A binder for this site on a bacterial RiboL-PSP-HEPN domain-containing protein has to deal with two kinds of chemistry side by side. The surface, mostly helical, mixes aromatic and aliphatic side chains with charged and polar ones. Covering nonpolar groups is generally favorable, whereas covering polar groups strips them of water, at a cost that new hydrogen bonds or salt bridges must repay.

The target sequence is: MKKDYSERSDLEKIKSNWNKVNGLYERKEWSTVILRASTSVELSANLVIRNELQNNKNNDSDFVSHLLIWANGIRGKFDKLLIPIFKGSDFEKELKKLNTKAQNINQERNSIAHSGQFKEKSTAEKIIKESQLIIETLIKQYHKDFELKKILEK

The starting design, a 63-residue minibinder, is: QDDDDDDNDDDDDIDEDIEFIRNIVVYIKKYGPGYKDFFKDMLKDFVKDNPELKKEFERLLNK

The predicted pose of the binder on its target:
Amino acid sequence: MKKDYSERSDLEKIKSNWNKVNGLYERKEWSTVILRASTSVELSANLVIRNELQNNKNNDSDFVSHLLIWANGIRGKFDKLLIPIFKGSDFEKELKKLNTKAQNINQERNSIAHSGQFKEKSTAEKIIKESQLIIETLIKQYHKDFELKKILEK
Amino acid sequence: QDDDDDDNDDDDDIDEDIEFIRNIVVYIKKYGPGYKDFFKDMLKDFVKDNPELKKEFERLLNK
């Protein structure tokens, strides 16, 4: 028996992770901000992929969970799942624009995780802005009123 | 069955892509034609510009 996907738990995880990004930014932990913001983007991609594949295409939840592992990271989820899922729709064009920002976030995250590079405030602020745009654009497909906490004043 | 593939160039992205294809083909075969049209079409697009991936996809579908 297939289980329908309930997004509430994942929405709470996205909001919880974003609150942690805010706390890290206030503590001036620039590299950790980038890591946590990238996690929030990935969780948002997971939410959309599960809604589309489980609820809209009625696929098995265990299979979709394995797809999310196999299409690993922000880059994998955009290229292998999100863009193909929305192929031919108006949203595909928007996803391709977001994908450029997603690739930048993924690249910054990898440079921290794999080479231990220090990141500066300006990079962390750019990643916060790009992450918030991606997350809100993705989640607003299902929740028009969704907004993340504003971390940056301008 | 699942790991006797040895197209082992130094490209880690190719190995991940082959594993992605393999796992989806297993799913397609398990659930039959009604489930597989989306994933089959998705994989066709995924592999269309990479002859190595396309060859592996067609090999797995024919097993």

All structures and binding effects described here are computed, not measured. Each mutant is made from the best design so far and compared with it. Residues mentioned with numbers up to 46 belong to the binder, and those from 53 upward to the target. The starting design cannot be placed reliably on the target, so its side chains have no assignable partners.

The first mutant, I24F, replaces a branched aliphatic residue in the binder's first helix with an aromatic ring. It ranks worse than the starting design. Its placement is just as uncertain, so no contact can explain the decline.

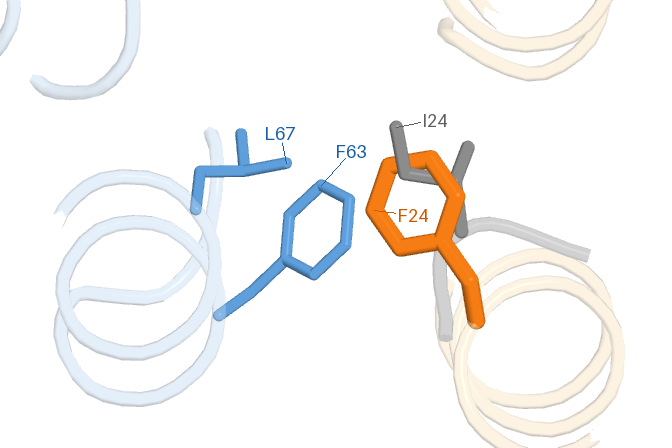
I24F near target F63 and L67, with the old side chain gray, the new one orange and target residues blue, as in all close-ups. The close-ups each come from a single predicted structure, whose polar contacts are dashed; the text counts only contacts that most of the models share.

F20L makes the opposite kind of exchange one turn earlier, removing a ring that has no known partner yet. Predicted binding is reduced, and the binder still finds no definite position. The smaller side chain may simply offer too little surface.

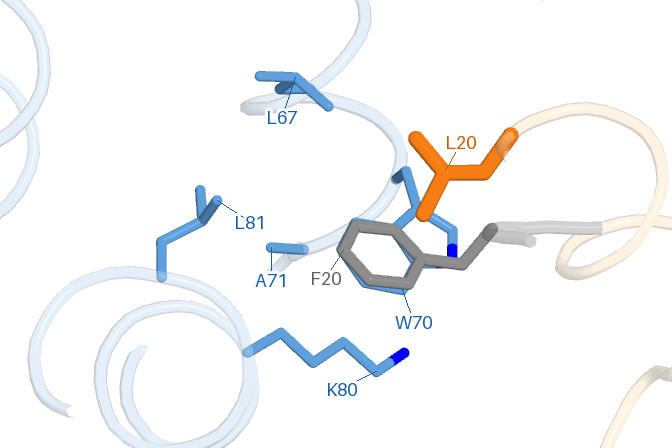
F20L with target L67, W70, A71, K80 and L81.

Y27L and F38L together replace an aromatic residue in each of the first two helices with leucine, again without known contacts to go by. This mutant is expected to be a weaker binder. It has no dependable binding mode, and the effects of the two changes cannot be separated.

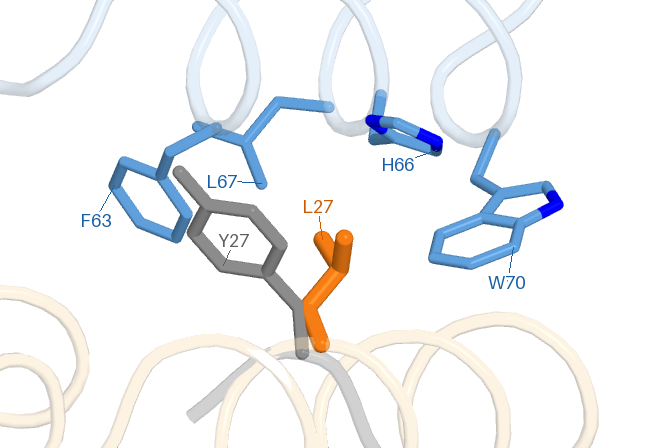
Y27L with target F63, H66, L67 and W70, the old binder laid onto the new pose.

In the second helix, M42D turns a flexible, nonpolar methionine of undetermined contacts into a short acid. The change is expected to reduce affinity. The complex remains ill defined, though aspartate is generally costly to bury and a poor helix former.

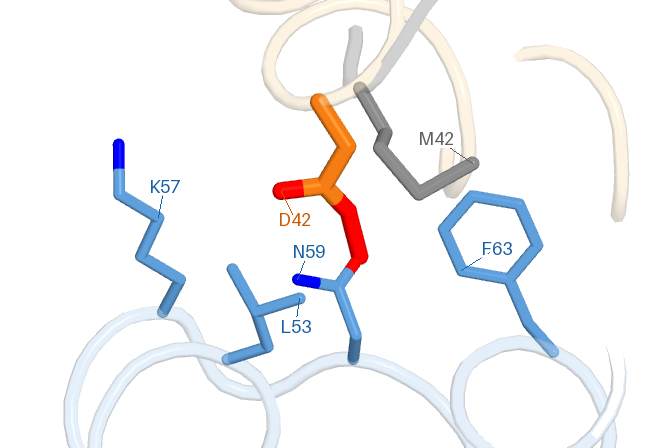
M42D with target L53, K57, N59 and F63, the old binder laid onto the new pose.

F39E puts a charge in the same helix, in place of a phenylalanine whose partners are also unknown. The mutant ranks worse and gives no trustworthy pose. Loss of hydrophobic surface is a plausible cause, and the starting design is retained.

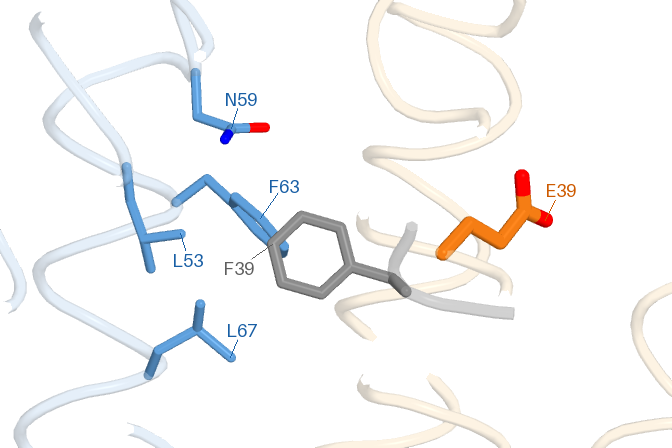
F39E with target L53, N59, F63 and L67.

G34K adds a long, basic side chain to the loop between the helices, where glycine has no assigned contact. Predicted binding is improved, and this mutant becomes the best design so far. The binder now has a defined position, with F38 and F39 against the target. K34 itself only grazes target N58, which hardly explains the gain; replacing glycine may instead restrict the loop's shape.

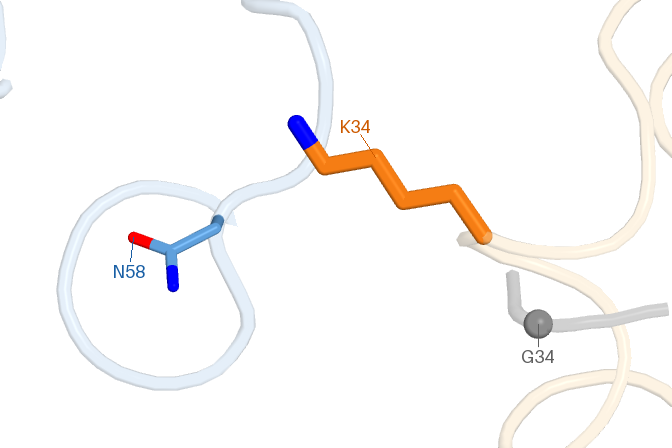
G34K with target N58.

With K34 carried forward, F38E replaces a ring that rests against target L53, K57 and I85. Predicted binding is essentially unchanged, and the change is not kept. E38 forms a hydrogen bond to N59 and the binder shifts: E16 pairs with target R75, F20 meets A71 and Y27 meets W70, while Y35 leaves N59. These gains in the first helix may offset the lost ring.

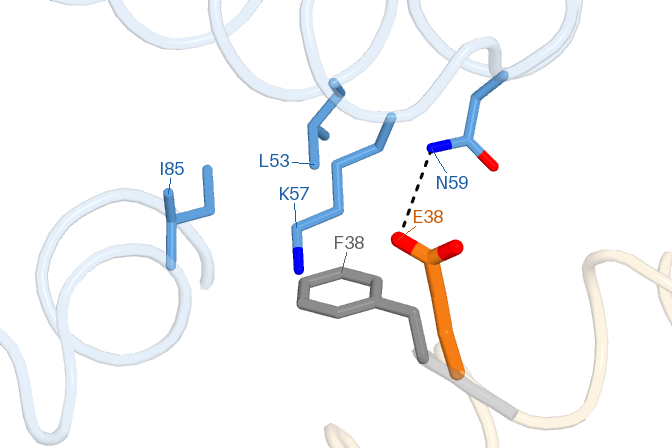
F38E with target L53, K57, N59 and I85.

The next mutant combines K34L with F39H. The lysine lies at the edge of target N58, and the phenylalanine sits against N59, F63 and L67. The pair is expected to reduce affinity sharply, and the defined pose disappears. Histidine is probably too polar for F63 and L67, in keeping with F39E, but the loop change could also be responsible.

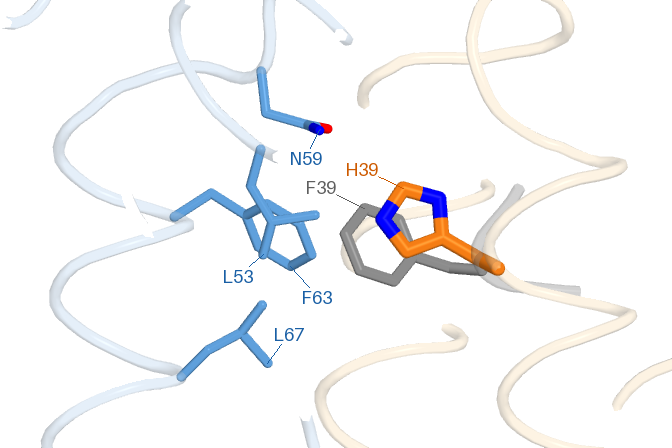
F39H with target L53, N59, F63 and L67.

I24L rearranges the branching of a side chain that touches target L67, and the accompanying F38Y adds a hydroxyl to the ring lying on L53, K57 and I85. This mutant ranks better, and both changes pass into the best design so far. The binder shifts, with L24 reaching F63 and W70 as well as L67, and Y38 keeping L53 and K57. Binder D13 now touches target R75, and E16 and D17 form salt bridges with it. A closer fit of the first helix seems likely, although neither change can be credited alone.

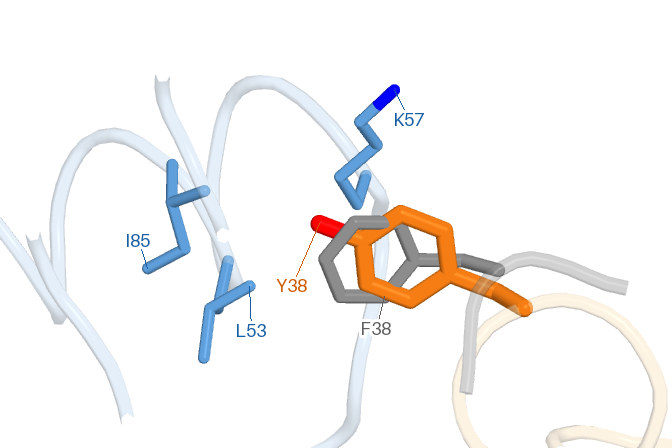
F38Y with target L53, K57 and I85.

F20Q and Y38N substitute amides for two rings, the first in contact with target W70, A71 and K80, the second with L53 and K57. The result is expected to be a much weaker binder, and its position cannot be resolved. Since position 38 tolerated glutamate in an earlier background, F20 is the likelier loss, though this mutant does not isolate it.

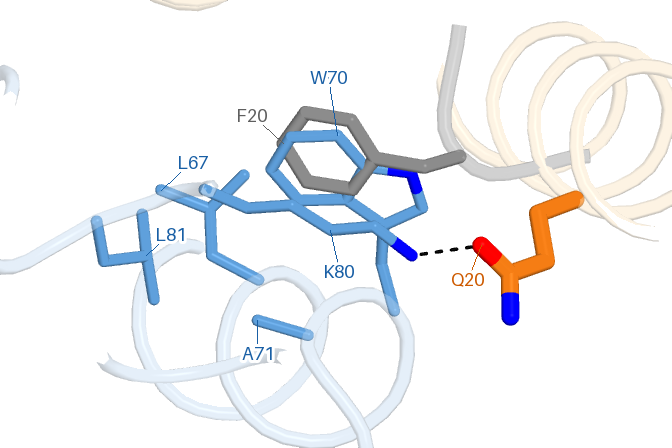
F20Q with target L67, W70, A71, K80 and L81.

Y27S shortens a side chain that spans target F63, H66 and W70. Predicted binding is reduced. Serine stays near F63 and W70 but misses H66, and binder Y31 comes into contact with F63. Meanwhile L24 loses L67 and W70, and K34 loses a salt bridge it had acquired with target D60. The tyrosine therefore seems both to cover the aromatic patch and to keep its neighbors seated.

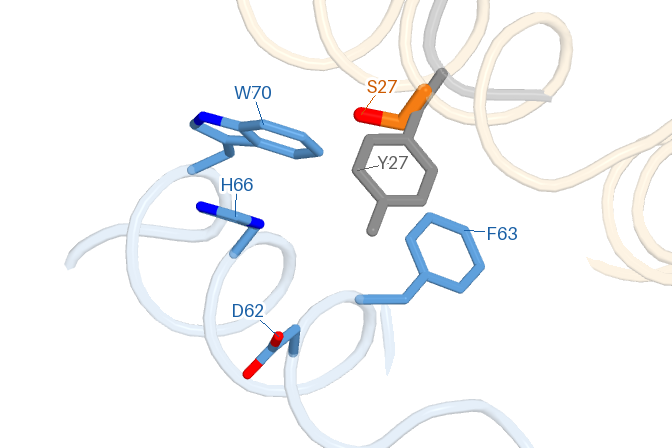
Y27S with target D62, F63, H66 and W70.

Early in the first helix, D13Y removes an acid that lies against target R75 and forms a salt bridge with it. The mutant ranks about the same, so D13 stays. Tyrosine keeps the contact without the charge pairing, and D17 no longer rests on K80. A ring against arginine may be a fair substitute, particularly with E16 and D17 still supplying negative charge.

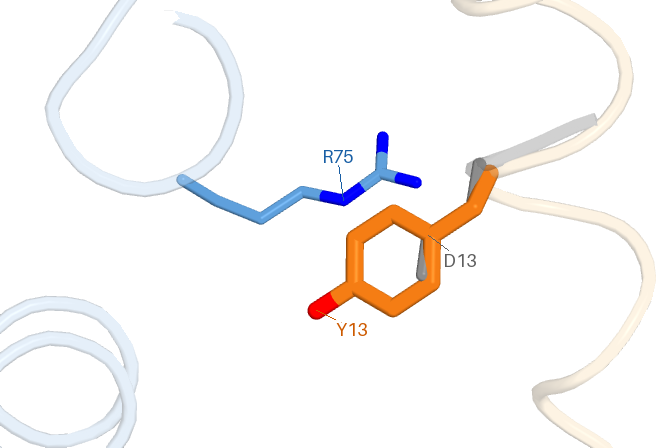
D13Y with target R75.

F20L returns, now together with Y27F. The first change takes the ring away from target W70, A71 and K80, and the second removes the hydroxyl from the residue covering F63, H66 and W70. This mutant ranks far worse and cannot be placed with confidence. The earlier decline with F20L alone points toward position 20, but a role for the hydroxyl is not excluded.

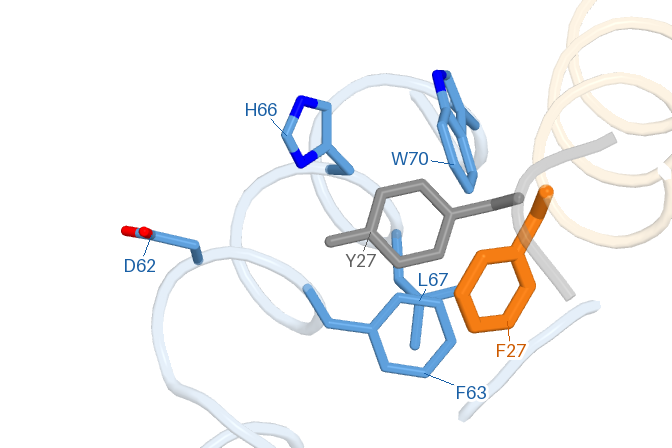
Y27F with target D62, F63, H66, L67 and W70, the mutant laid onto the earlier design's pose.

F39P introduces proline into the second helix, where the phenylalanine now touches target L53, N59, F63 and L67. The change is expected to reduce affinity. P39 makes no lasting contact, and its surroundings rearrange: F20 gains L67, M42 gains L81, Y38 trades K57 for F63, and Y35 loses N59. Proline may distort the helix, but every substitution tried here also removes a large hydrophobic ring, which is the simpler shared explanation.

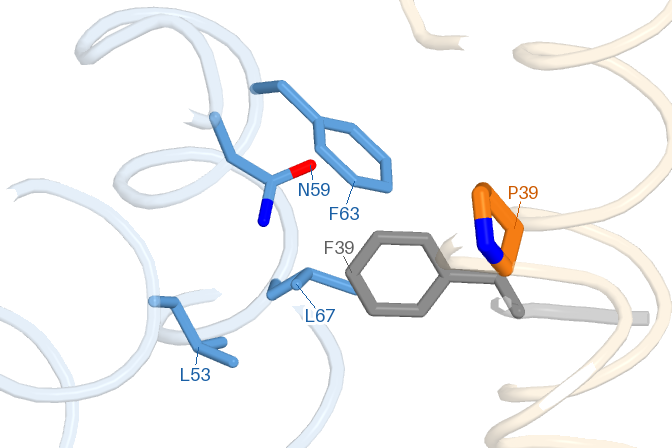
F39P with target L53, N59, F63 and L67.

N23Q lengthens by one methylene an amide in the first helix that lies against target W70. Predicted binding is greatly reduced, and no reliable pose remains. As the functional group is the same, the reach of the side chain may be what matters.

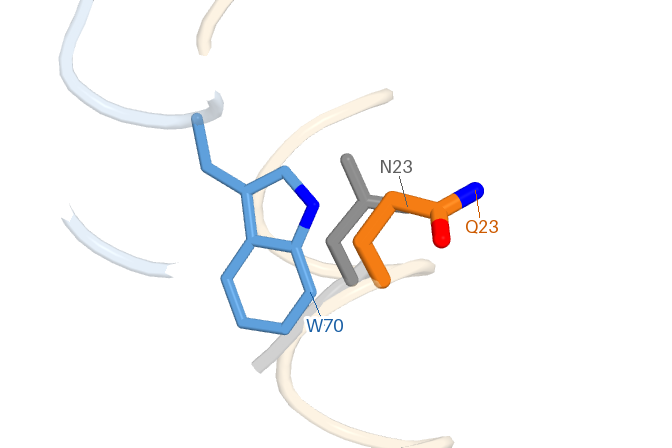
N23Q with target W70, the mutant laid onto the earlier design's pose.

N23S offers W70 a smaller polar neighbor in place of the same asparagine. It ranks far worse, again without a settled binding mode. Excess length cannot be the cause this time, and serine may fall short of the target's ring.

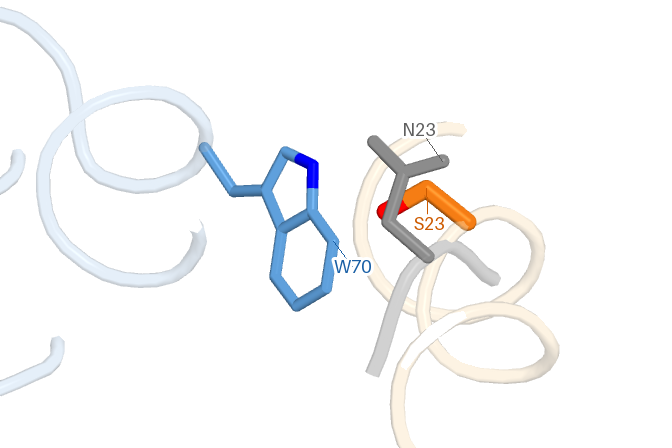
N23S with target W70, the mutant laid onto the earlier design's pose.

With N23W, the asparagine beside target W70 becomes a second indole. A much weaker binder is expected, and the model fails to fix its position. Longer, shorter and aromatic replacements thus all fare badly, suggesting a specific need for the size and polarity of asparagine. Its contact with W70 does not by itself explain such sensitivity.

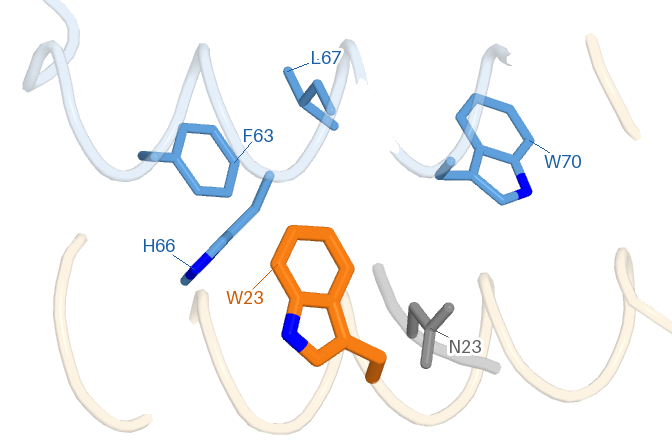
N23W with target F63, H66, L67 and W70.

F20A cuts the side chain facing target W70, A71 and K80 back to a methyl group. Predicted binding is strongly reduced, and the binder loses its defined placement. Because this change stands alone, it shows the importance of F20 directly. The ring probably fills space beside W70 that none of the smaller replacements can.

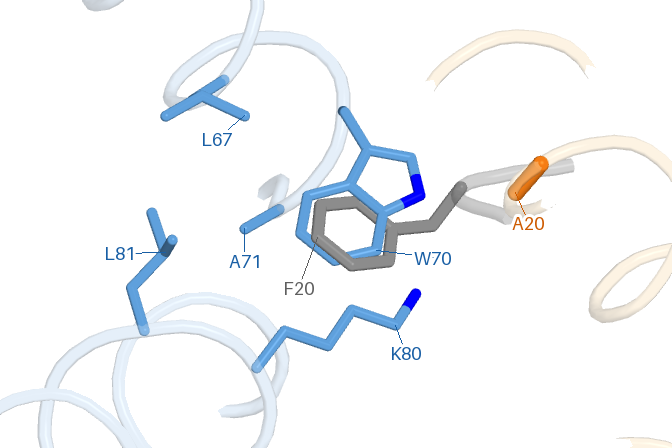
F20A with target L67, W70, A71, K80 and L81.

In the loop, Y35N replaces a tyrosine that lies against target N59 and F63 and forms hydrogen bonds to both the backbone and the side chain of D60. The change is expected to enhance affinity greatly, and it is kept. N35 forms hydrogen bonds to N59 and to the backbone of K57, while binder P33 settles onto F63 and K34 gives up its salt bridge with D60. The compact amide probably lets the loop sit closer, matching the polar groups while proline covers the ring.

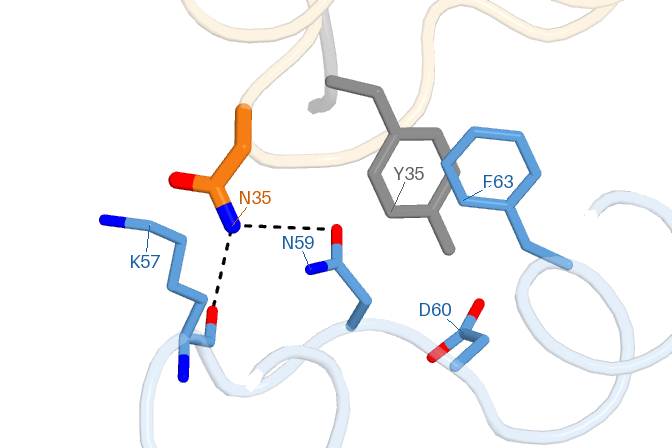
Y35N with target K57, N59, D60 and F63.

This last mutant is the best design overall. It carries I24L, G34K, Y35N and F38Y, ranks far better than the starting design, and has a confidently predicted interface.

Its sequence is: QDDDDDDNDDDDDIDEDIEFIRNLVVYIKKYGPKNKDYFKDMLKDFVKDNPELKKEFERLLNK

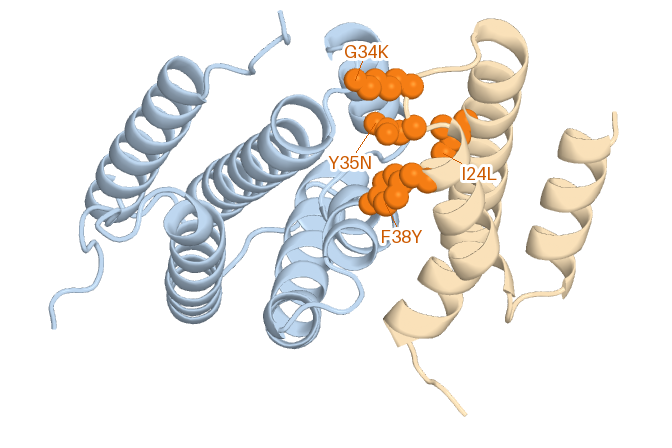
The final complex, with the target pale blue, the binder pale orange and the side chains that differ from the start as orange spheres.

The predictions favor a binder that covers target F63, L67 and W70 with well-fitted hydrophobic side chains. Phenylalanine is preferred at binder position 20, against W70, A71 and K80, and at position 39, against L53, N59, F63 and L67. Tyrosine at 27 spans F63, H66 and W70, and asparagine at 23 is favored over every alternative tried. Leucine fits at 24, although its predicted benefit is seen only together with tyrosine at 38, a position that appears more tolerant.

Around this core, the models favor polar complementarity. In the loop, asparagine at 35 supplies hydrogen bonds to target K57 and N59, with P33 on F63; lysine is preferred to glycine at 34, though it has no clear contact in the final complex. Binder D13, E16 and D17 pair with target R75, D17 also with K80, and the acid at 13 is replaceable. Along the second helix, M42 touches target P84, F46 touches K80, and D45 forms a salt bridge with K87. The changes to avoid, on these predictions, are shrinking the rings at 20 and 27, placing polar residues or proline at 39, putting phenylalanine at 24 or aspartate at 42, and replacing the asparagine at 23.